The target is 5-formyltetrahydrofolate cyclo-ligase from Lactobacillaceae, an enzyme of folate metabolism. The site combines one face of its N-terminal helix with neighbouring loops that carry aromatic, charged and glycine residues.

Target sequence: MNENKKLVRKQFISRIQNLVPEDKLRQEATLVTKLTQQKAWQMAKVIAVTMSQGFELNTMSLIKAAQAASKVVVIPRTLPKRQMEFVELNSATKFEKSAFGIQEPVNGQVYLPTDIDLIIVPGVAFTPNGHRLGFGGGYYDRYLARYKGQTISLALSAQVADEEAWPHESFDIDVQQVLTCLDK

The starting binder is a three-helix miniprotein of 72 residues: DDYDDDDDYEEMMEEFLDIYDEQKAKLREKYKDDPELFEEAVERLRQFFLGMFRRNLGRDFVKKFQKLLNSR

Predicted complex (target, then binder):
């Protein structure tokens, strides 16, 4: 049923793991610059994004750019049954203490889907036309099914796939725009 | 019909543990003559997986996955 997706996930996780650190840093800077040039970013007052740690695509400069532009940043917190909610990130935000665990907020105002202007959607791999391969949990697919605002994903070169790299199923929710470091 | 998170976590953990084990085996071969470099590379591999999962799969998944990695 999802054996092709598992194989593709394995391949792209390996590609991401092998990305040269200096190239990753350059691409992250390029992607953030491209993001801030989008109308969806410029018009957004409330932006949802994950807080990255470790070797994943680093979202901290994106978060800082949003805060410098006086935007509200909301970050995800998981709920039972593969649901999630977004909670405001500010100086009063408290997190679970774990050196390597997930950084989910334990306090803060919850923002509803109708309150969020733009979601930066994570994934393992993306196609230029908006297909997204997630981690198999379905958290973002469930959330995006009831979200009507703007969606953008930032794709490192290691995460860009051909349009037919995996089967697209009815429950897979596309993102509206995928930003890459490619000229087109 | 909703499924239990624990059941789904087991299948997902098996998938990602297989990937981790395969990558660790490649590192073992690459650094077969340098145990200190091997251990550094394995630690970077652990942080890679944990970092990627923190954004996408929830704290319970990450905590369980970290425990499985610690036993390997």
């Amino acid at each position: 049923m999802n054996e092709n997706k598992k194989l593709v996930r394995k391949q792209f996780i390996s590609r991401i793991q092998n990305l040269v650190p200096e190239d990753k840093l350059r691409q992250e800077a390029t992607l953030v610059t491209k993001l801030t040039q989008q109308k969806a970013w410029q018009m957004a007052k409330v932006i949802a994004v994950t807080m990255s740690q470790g070797f994943e695509l680093n979202t901290m400069s994106l978060i800082k750019a949003a805060q410098a532009a006086s935007k509200v940043v909301v970050i995800p917190r998981t709920l039972p049954k593969r649901q999630m909610e977004f909670v405001e990130l500010n100086s009063a935000t408290k997190f679970e203490k774990s050196a390597f665990g997930i950084q989910e907020p334990v306090n803060g105002q919850v923002y509803l889907p109708t309150d969020i202007d733009l979601i930066i959607v994570p994934g393992v791999a993306f196609t230029p036309n908006g297909h997204r391969l997630g981690f198999g949990g379905g958290y973002y697919d469930r959330y995006l099914a009831r979200y009507k605002g703007q969606t953008i994903s930032l794709a490192l070169s290691a995460q860009v796939a051909d349009e037919e790299a995996w089967p697209h199923e009815s429950f897979d929710i596309d993102v509206q725009q995928v930003l890459t470091c490619l000229d087109k | 019909d909703d499924y239990d998170d624990d059941d789904d976590y087991e299948e997902m953990m098996e998938e990602f543990l297989d990937i981790y084990d395969e990558q660790k085996a490649k590192l073992r071969e690459k650094y077969k003559d340098d145990p200190e470099l091997f251990e550094e590379a394995v630690e970077r591999l652990r942080q890679f997986f944990l970092g990627m999962f923190r954004r996408n799969l929830g704290r319970d998944f990450v905590k369980k996955f970290q425990k499985l990695l610690n036993s390997r």

All structures and outcomes here are computed predictions, untested by experiment.

At the start, binder helix 1 forms salt bridges with the target's Lys6, Arg9 and Lys10. Helix 2 lies against target Ile13, Phe55 and Phe135, and helix 3 reaches target Phe100 and Ile102. Each trial changes the best binder so far, called the parent, and is judged against it.

The first trial changes glutamine 23 to glutamate in helix 1 and asparagine 56 to glutamate in helix 2. Gln23 grazes target Ser14 and Gln17, while Asn56 rests on target Phe135. For this variant, binding to the target probably improves, and it becomes the parent. The pose shifts: Glu23 hydrogen-bonds to Ser14, and the binder's Glu56 to the Phe135 backbone. Either bond, or the shift itself, could be responsible.

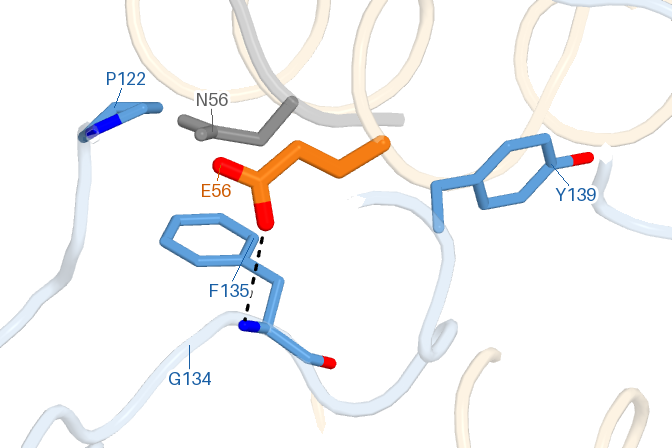
Asparagine 56 to glutamate, with the old side chain gray, the new one orange, and target Pro122, Gly134, Phe135 and Tyr139 blue. Here and below, any dashes link polar atoms that lie close in one sampled model; the text goes by what most predictions agree on, which may be fewer bonds.

Next come leucine 27 to phenylalanine and arginine 46 to tryptophan. Leu27 touches target Gln17, and Arg46 only brushes target Phe100. Predicted binding after these changes is about the same, so the parent stays. Both rings repeat the old contacts, suggesting that the extra bulk finds little more to hold.

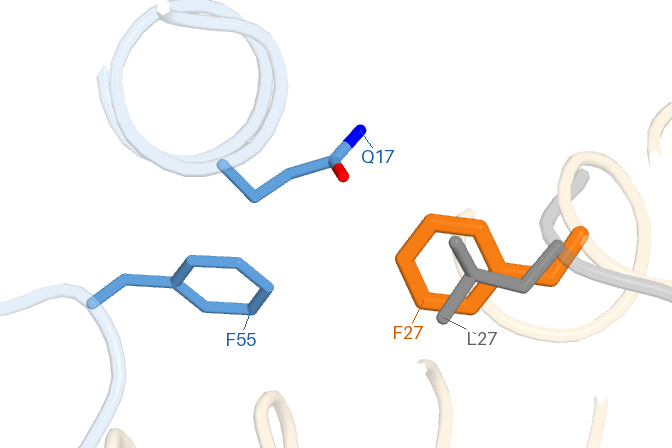
Leucine 27 to phenylalanine, beside target Gln17 and Phe55.

Arginine 54 to leucine replaces a helix 2 residue that hydrogen-bonds to target Thr78, lies against Ile102 and forms a salt bridge with Glu104. This variant is flagged as probably tighter than the parent, and is kept. Leu54 nestles against the same target residues without polar bonds. A salt bridge must repay the cost of stripping water from its charges, so a compact nonpolar group may be the better bargain here.

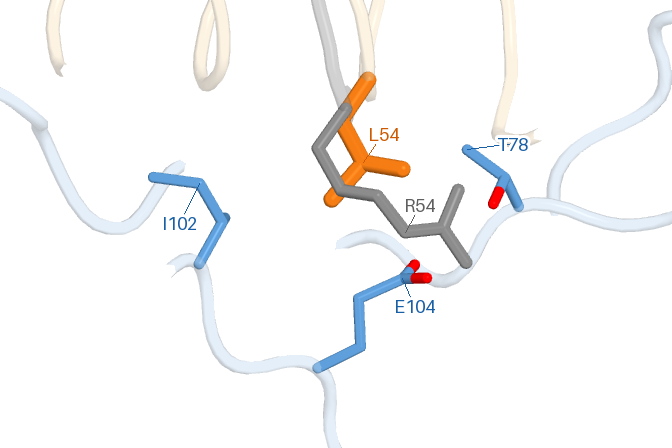
Arginine 54 to leucine, with target Thr78, Ile102 and Glu104.

The following trial combines lysine 26 to glutamine, alanine 41 to methionine, glutamine 47 to lysine and glutamine 66 to glutamate. Lys26 hydrogen-bonds to target Ser14, Ala41 has no lasting contact, Gln47 skims target Gln53, Gly54 and Ile102, and Gln66 meets target Phe100. In silico, the set should raise affinity, and all four changes carry forward. Gln26 bonds to target Asn18, Met41 reaches target Phe55, Lys47 settles on Ile102, and Glu66 keeps Phe100. Wider coverage of nonpolar surface may help, though no change is isolated.

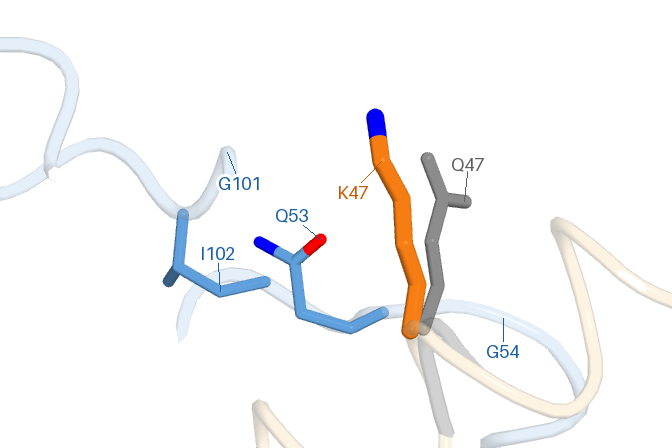
Glutamine 47 to lysine, near target Gln53, Gly54, Gly101 and Ile102.

Aspartate 5 to leucine alters the binder's opening loop, where Asp5 lightly touches target Arg82. Binding probably persists unchanged, and the parent stands. Leu5 leans on Arg82 while binder Tyr9 lets go of it, perhaps an even trade.

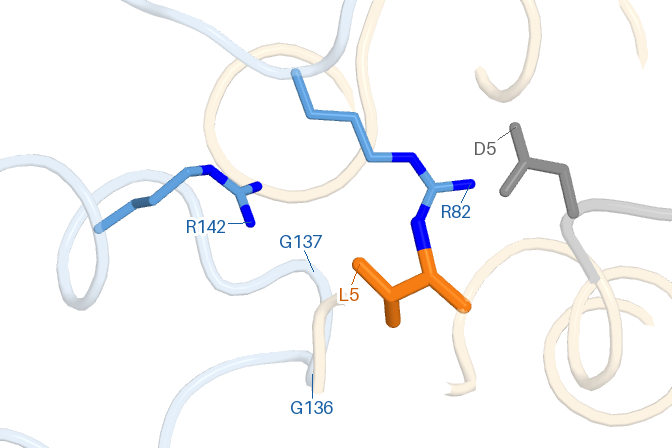
Aspartate 5 to leucine, the old binder overlaid on the new pose, with target Arg82, Gly136, Gly137 and Arg142.

Aspartate 60 to proline changes a helix 3 residue with no stable target partner. Modelled binding after the change is weaker, so Asp60 stays. Pro60 has no partner either, but binder Phe48 loses target Ile13. Proline lacks the backbone hydrogen that helices use for bonding and restricts the chain's shape, so it may disturb the interface from a distance.

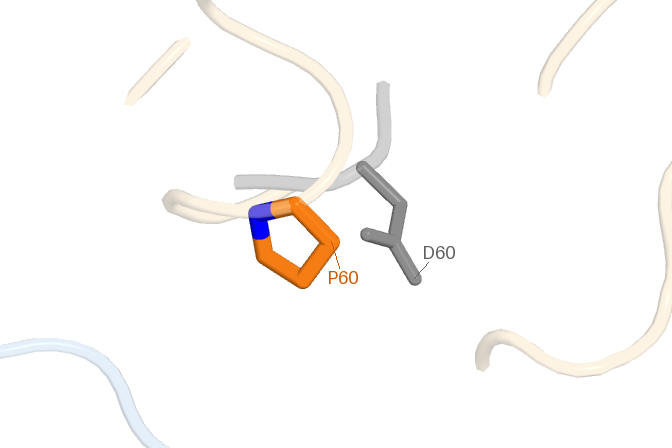
Aspartate 60 to proline, with no target residue near enough to draw.

Phenylalanine 53 to tryptophan comes with leucine 54 to phenylalanine. Phe53 sits against target Phe135, and Leu54 against target Thr78, Phe100, Ile102 and Glu104. The pair is probably far looser than the parent, and is dropped. Trp53 makes no lasting contact, and Phe54 retains only Ile102 and Glu104. One or both may be too large for the space.

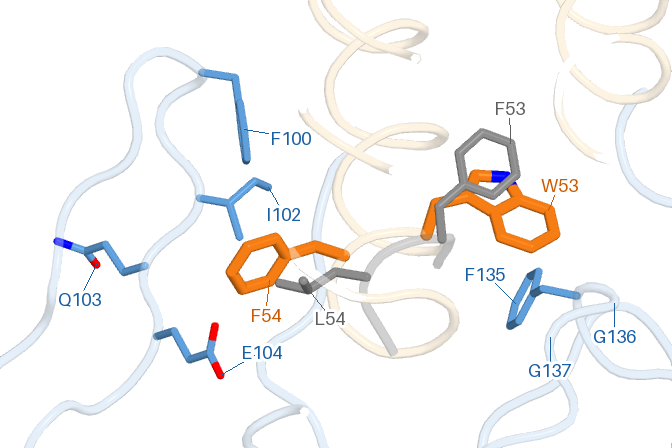
Leucine 54 to phenylalanine and phenylalanine 53 to tryptophan, with target Phe100, Ile102, Glu104 and Phe135.

Aspartate 5 to glutamate and aspartate 34 to asparagine both fall in loops. Asp5 grazes target Arg82, and Asp34 has no regular contact. In silico, they should not alter affinity, and neither is kept. Glu5 forms a salt bridge with Arg82, while Asn34 stays free. A bridge from a mobile loop may be worth little.

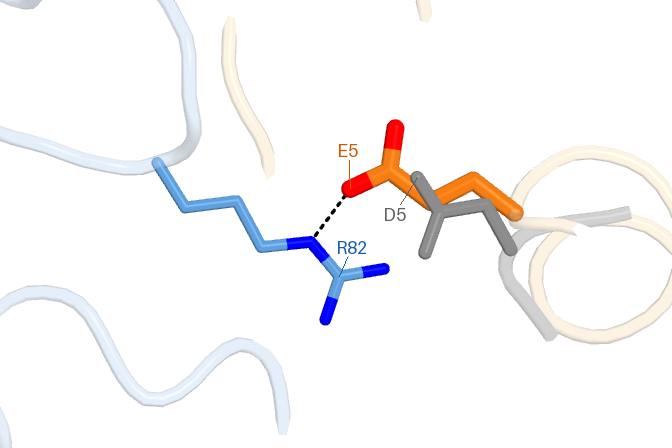
Aspartate 5 to glutamate, beside target Arg82.

The next trial pairs tyrosine 9 to phenylalanine with leucine 45 to phenylalanine. Tyr9 touches and hydrogen-bonds to target Arg82, and Leu45 meets target Phe55. For this variant, binding probably deteriorates, so the parent remains. Phe45 adds target Ile13, but Phe9, lacking the hydroxyl, leaves Arg82, and binder Gln26 loses its bond to target Asn18. The losses may outweigh the gain.

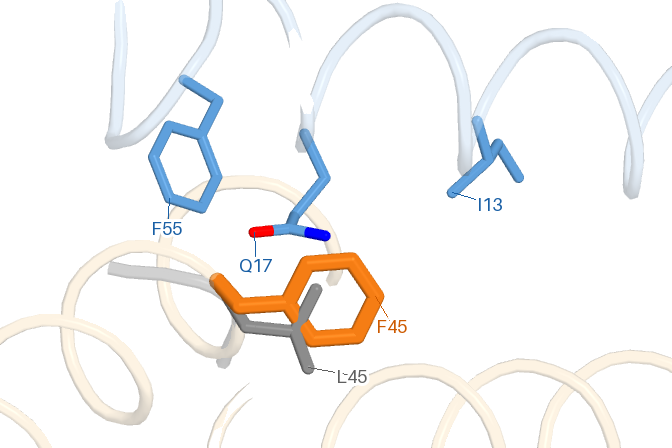
Leucine 45 to phenylalanine, with target Ile13, Gln17 and Phe55.

Another trial joins aspartate 5 to glutamate, aspartate 18 to glutamate, phenylalanine 48 to methionine and glutamate 56 to aspartate. Asp5 brushes target Arg82, and Asp18 pairs with target Lys10. Phe48 lies among target Ile13, Ile16, Phe55, Glu56 and Phe135, while the binder's own Glu56 bridges to target Arg132 and touches Phe135.

Computed binding is weaker, and the set is discarded. Glu5 pairs with Arg82 and Asp56 bonds to the target backbone from Phe135 to Gly137, but the Lys10 and Arg132 bridges from positions 18 and 56 go, and Met48 keeps only Phe55. The new polar bonds apparently fail to compensate.

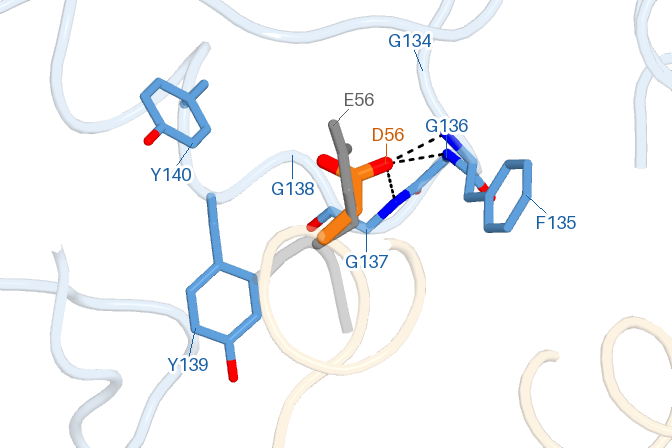
Glutamate 56 to aspartate, along target Gly134 through Tyr140.

Tyrosine 3 to tryptophan, leucine 27 to histidine, arginine 44 to phenylalanine and leucine 57 to tryptophan arrive together. Tyr3 skims target Arg142, Leu27 meets target Gln17, Arg44 lies on target Phe55 near the similarly charged Lys24, and Leu57 touches target Gly137. The variant is flagged as probably much looser than the parent, and set aside. Trp3 finds no partner, but His27 bonds to Gln17, Phe44 covers target Gly54 and Phe55, and Trp57 bonds to the target's Phe135 backbone. These contacts do not explain so large a drop.

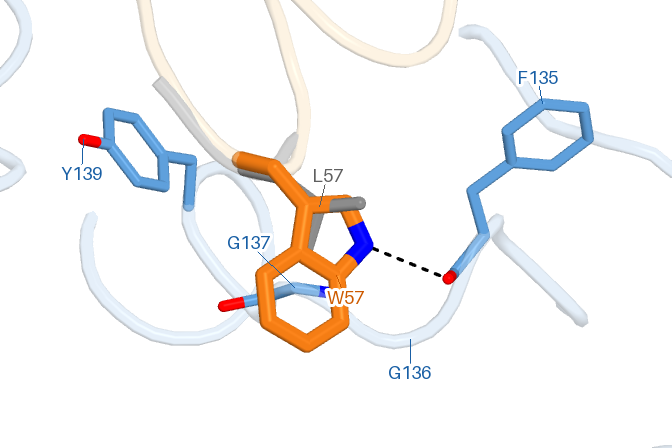
Leucine 57 to tryptophan, with target Phe135, Gly136, Gly137 and Tyr139.

Arginine 44 to glutamine changes only that residue beside target Phe55 and Lys24. In silico, it should leave affinity about where it is, so Arg44 stays. Gln44 rests on target Gly54 and Phe55 and carries no charge, which suggests that repulsion from Lys24 costs little.

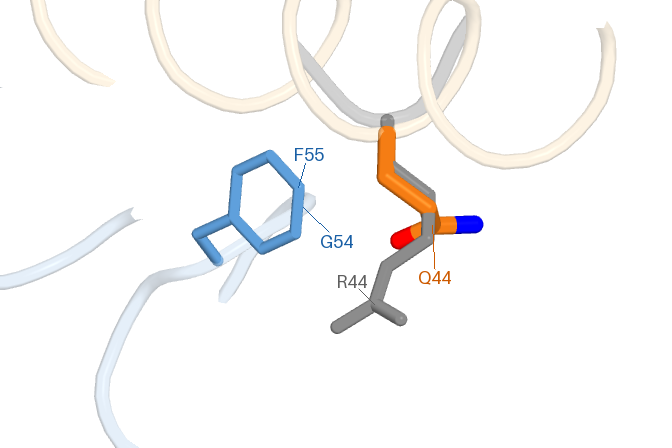
Arginine 44 to glutamine, beside target Gly54 and Phe55.

Next are glutamate 56 to alanine and glutamate 66 to arginine. Binder Glu56 pairs with target Arg132 and touches Phe135, and Glu66 lies against target Phe100. For this variant, binding probably improves, and it becomes the parent. Ala56 keeps Phe135 without the salt bridge, Arg66 hydrogen-bonds to target Ser98, and binder Asp8 gains a bridge to target Arg82. Removing a charge beside an aromatic ring may help, but either change could account for the gain.

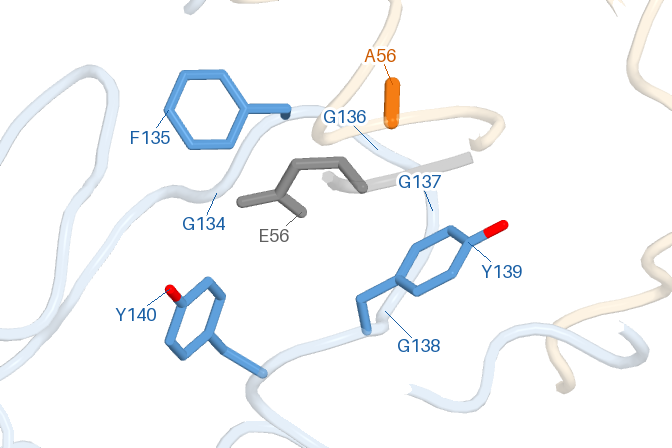
Glutamate 56 to alanine, along target Gly134 through Tyr140.

The following trial makes arginine 44 to glutamine, leucine 50 to alanine, leucine 57 to valine and arginine 66 to glutamate. Arg44 contacts target Gly54 and Phe55, Leu50 grazes target Gln53, the Leu57 backbone bonds to target Tyr139, and Arg66 bonds to target Ser98. Predicted binding is about the same, and the parent holds. Gln44 keeps Phe55, Ala50 meets target Phe100 and Ile102, Val57 preserves the backbone bond, and Glu66 bonds to Ser98 and the adjacent backbone. In this company, position 66 seems to accept either charge.

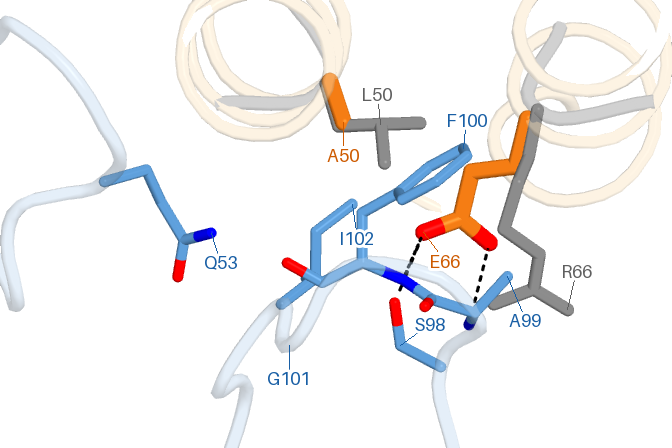
Arginine 66 to glutamate and leucine 50 to alanine, with target Gln53 and Ser98 through Ile102.

Phenylalanine 16 to methionine and phenylalanine 48 to methionine exchange rings for flexible chains. Phe16 only brushes target Phe135, whereas Phe48 contacts target Ile13, Ile16, Gly54, Phe55 and Glu56. The pair is probably far looser than the parent, and is rejected. Met16 remains marginal, and Met48 loses Ile13 and Gly54. A broad ring likely fills this hollow better, although Phe16 may also support the binder's fold.

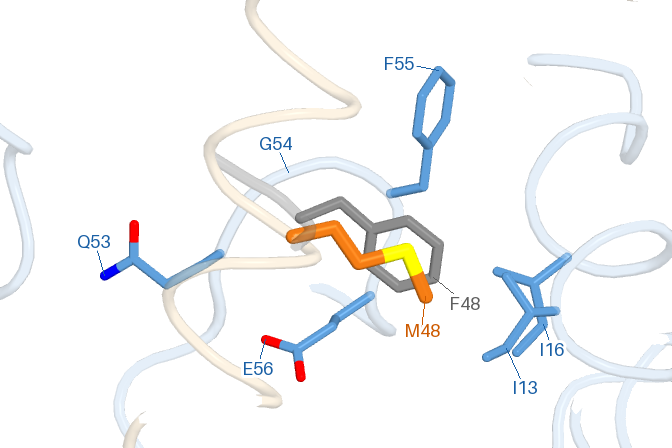
Phenylalanine 48 to methionine, among target Ile13, Ile16 and Gln53 through Glu56.

Tyrosine 3 to glutamate, glutamate 23 to glutamine, methionine 52 to asparagine and asparagine 70 to methionine form the next set. Tyr3 and Asn70 lack stable contacts, Glu23 bonds to target Ser14 and Gln17, and Met52 spans target Ile13 and Phe135. In silico, the set should lower affinity sharply, so it is dropped. Positions 3 and 70 stay free, Gln23 loses the Ser14 hydrogen bond, and Asn52 no longer reaches Ile13. A short polar group between nonpolar partners is a plausible cause.

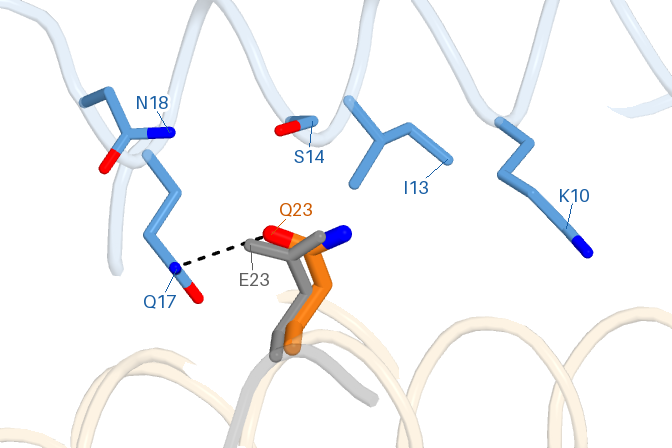
Glutamate 23 to glutamine, with target Lys10, Ile13, Ser14, Gln17 and Asn18.

Arginine 44 to alanine and leucine 45 to isoleucine alter neighbours that both touch target Phe55, with Arg44 also bonding to the target's Gly54 backbone. Binding probably deteriorates greatly, and the parent stays. Both new residues still meet Phe55, but the Gly54 bond disappears and binder Phe48 loses target Ile16. Since glutamine is tolerated at 44, lost length seems a likelier cause than lost charge. Isoleucine, branched near the backbone, may also suit the helix less well.

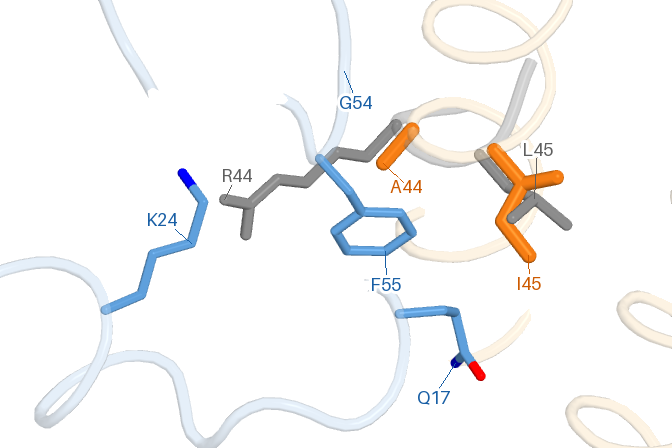
Arginine 44 to alanine and leucine 45 to isoleucine, with target Gln17, Lys24, Gly54 and Phe55.

Phenylalanine 16 to isoleucine comes with glutamate 43 to aspartate, phenylalanine 48 to tryptophan and alanine 56 to methionine. Phe16 skims target Phe135, Glu43 skims target Phe100, Phe48 occupies its hollow by target Phe55, and Ala56 rests on Phe135. Expected binding is much weaker, and none is kept. Ile16 and Asp43 lose touch, Trp48 retains the old partners except target Glu56, and Met56 stays on Phe135. Such modest differences explain little, though crowding or a disturbed binder core is possible.

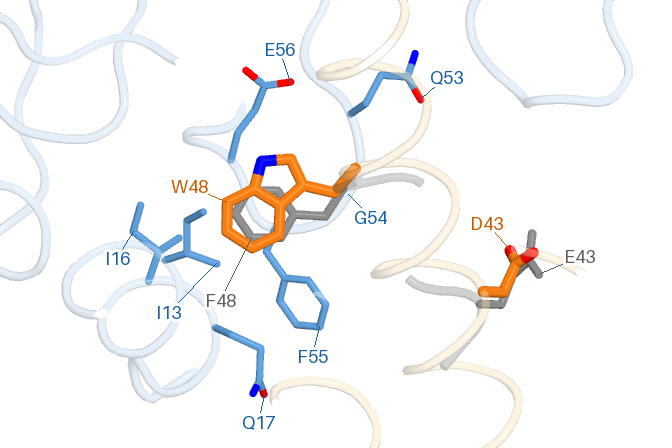
Phenylalanine 48 to tryptophan and glutamate 43 to aspartate, with target Ile13, Ile16, Gln17 and Gln53 through Glu56.

The best design is therefore the parent that gains Ala56 and Arg66, which also carries Glu23, Gln26, Met41, Lys47 and Leu54. It is predicted to bind far better than the starting binder, with a confidently modelled interface.

Final sequence: DDYDDDDDYEEMMEEFLDIYDEEKAQLREKYKDDPELFEEMVERLRKFFLGMFLRALGRDFVKKFRKLLNSR

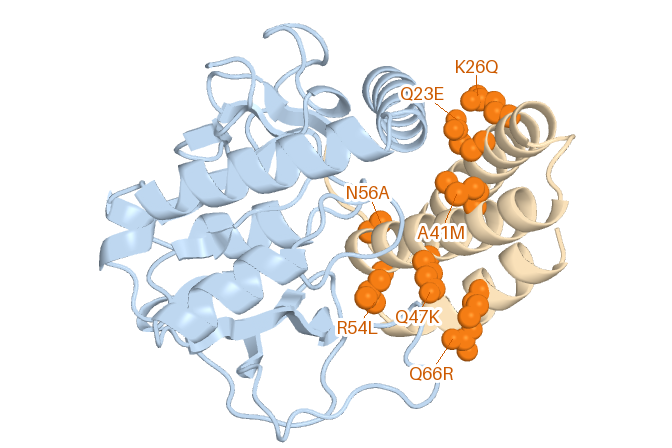
The final complex, with the target pale blue, the binder pale orange, and side chains that differ from the start as orange spheres.

Against this target, the predictions favor a nonpolar centre on binder helix 2: phenylalanine at 48 among target Ile13, Ile16 and Phe55, methionine at 52 between target Ile13 and Phe135, and Met41 and Leu45 on Phe55. Leucine at 54 is the only gain shown by a single change. Alanine suffices at 56, while 44 appears to want a long side chain such as arginine or glutamine.

Around that centre, the favored design sets acidic Glu15 and Glu22 against target Arg9 and Lys10, and binder Arg55 and Arg59 against target Glu56 and Glu104. Polar residues at 23 and 26 bond to target Ser14, Gln17 and Asn18, while binder positions 5 and 66 appear tolerant.

The predictions argue against proline at 60 and, less certainly because the changes come in groups, against replacing Phe16 or Phe48, putting a short polar residue at 52, trimming 44 to alanine, or enlarging 53 and 54. They favor preserving the fit of the nonpolar centre over simply adding bulk or polar bonds.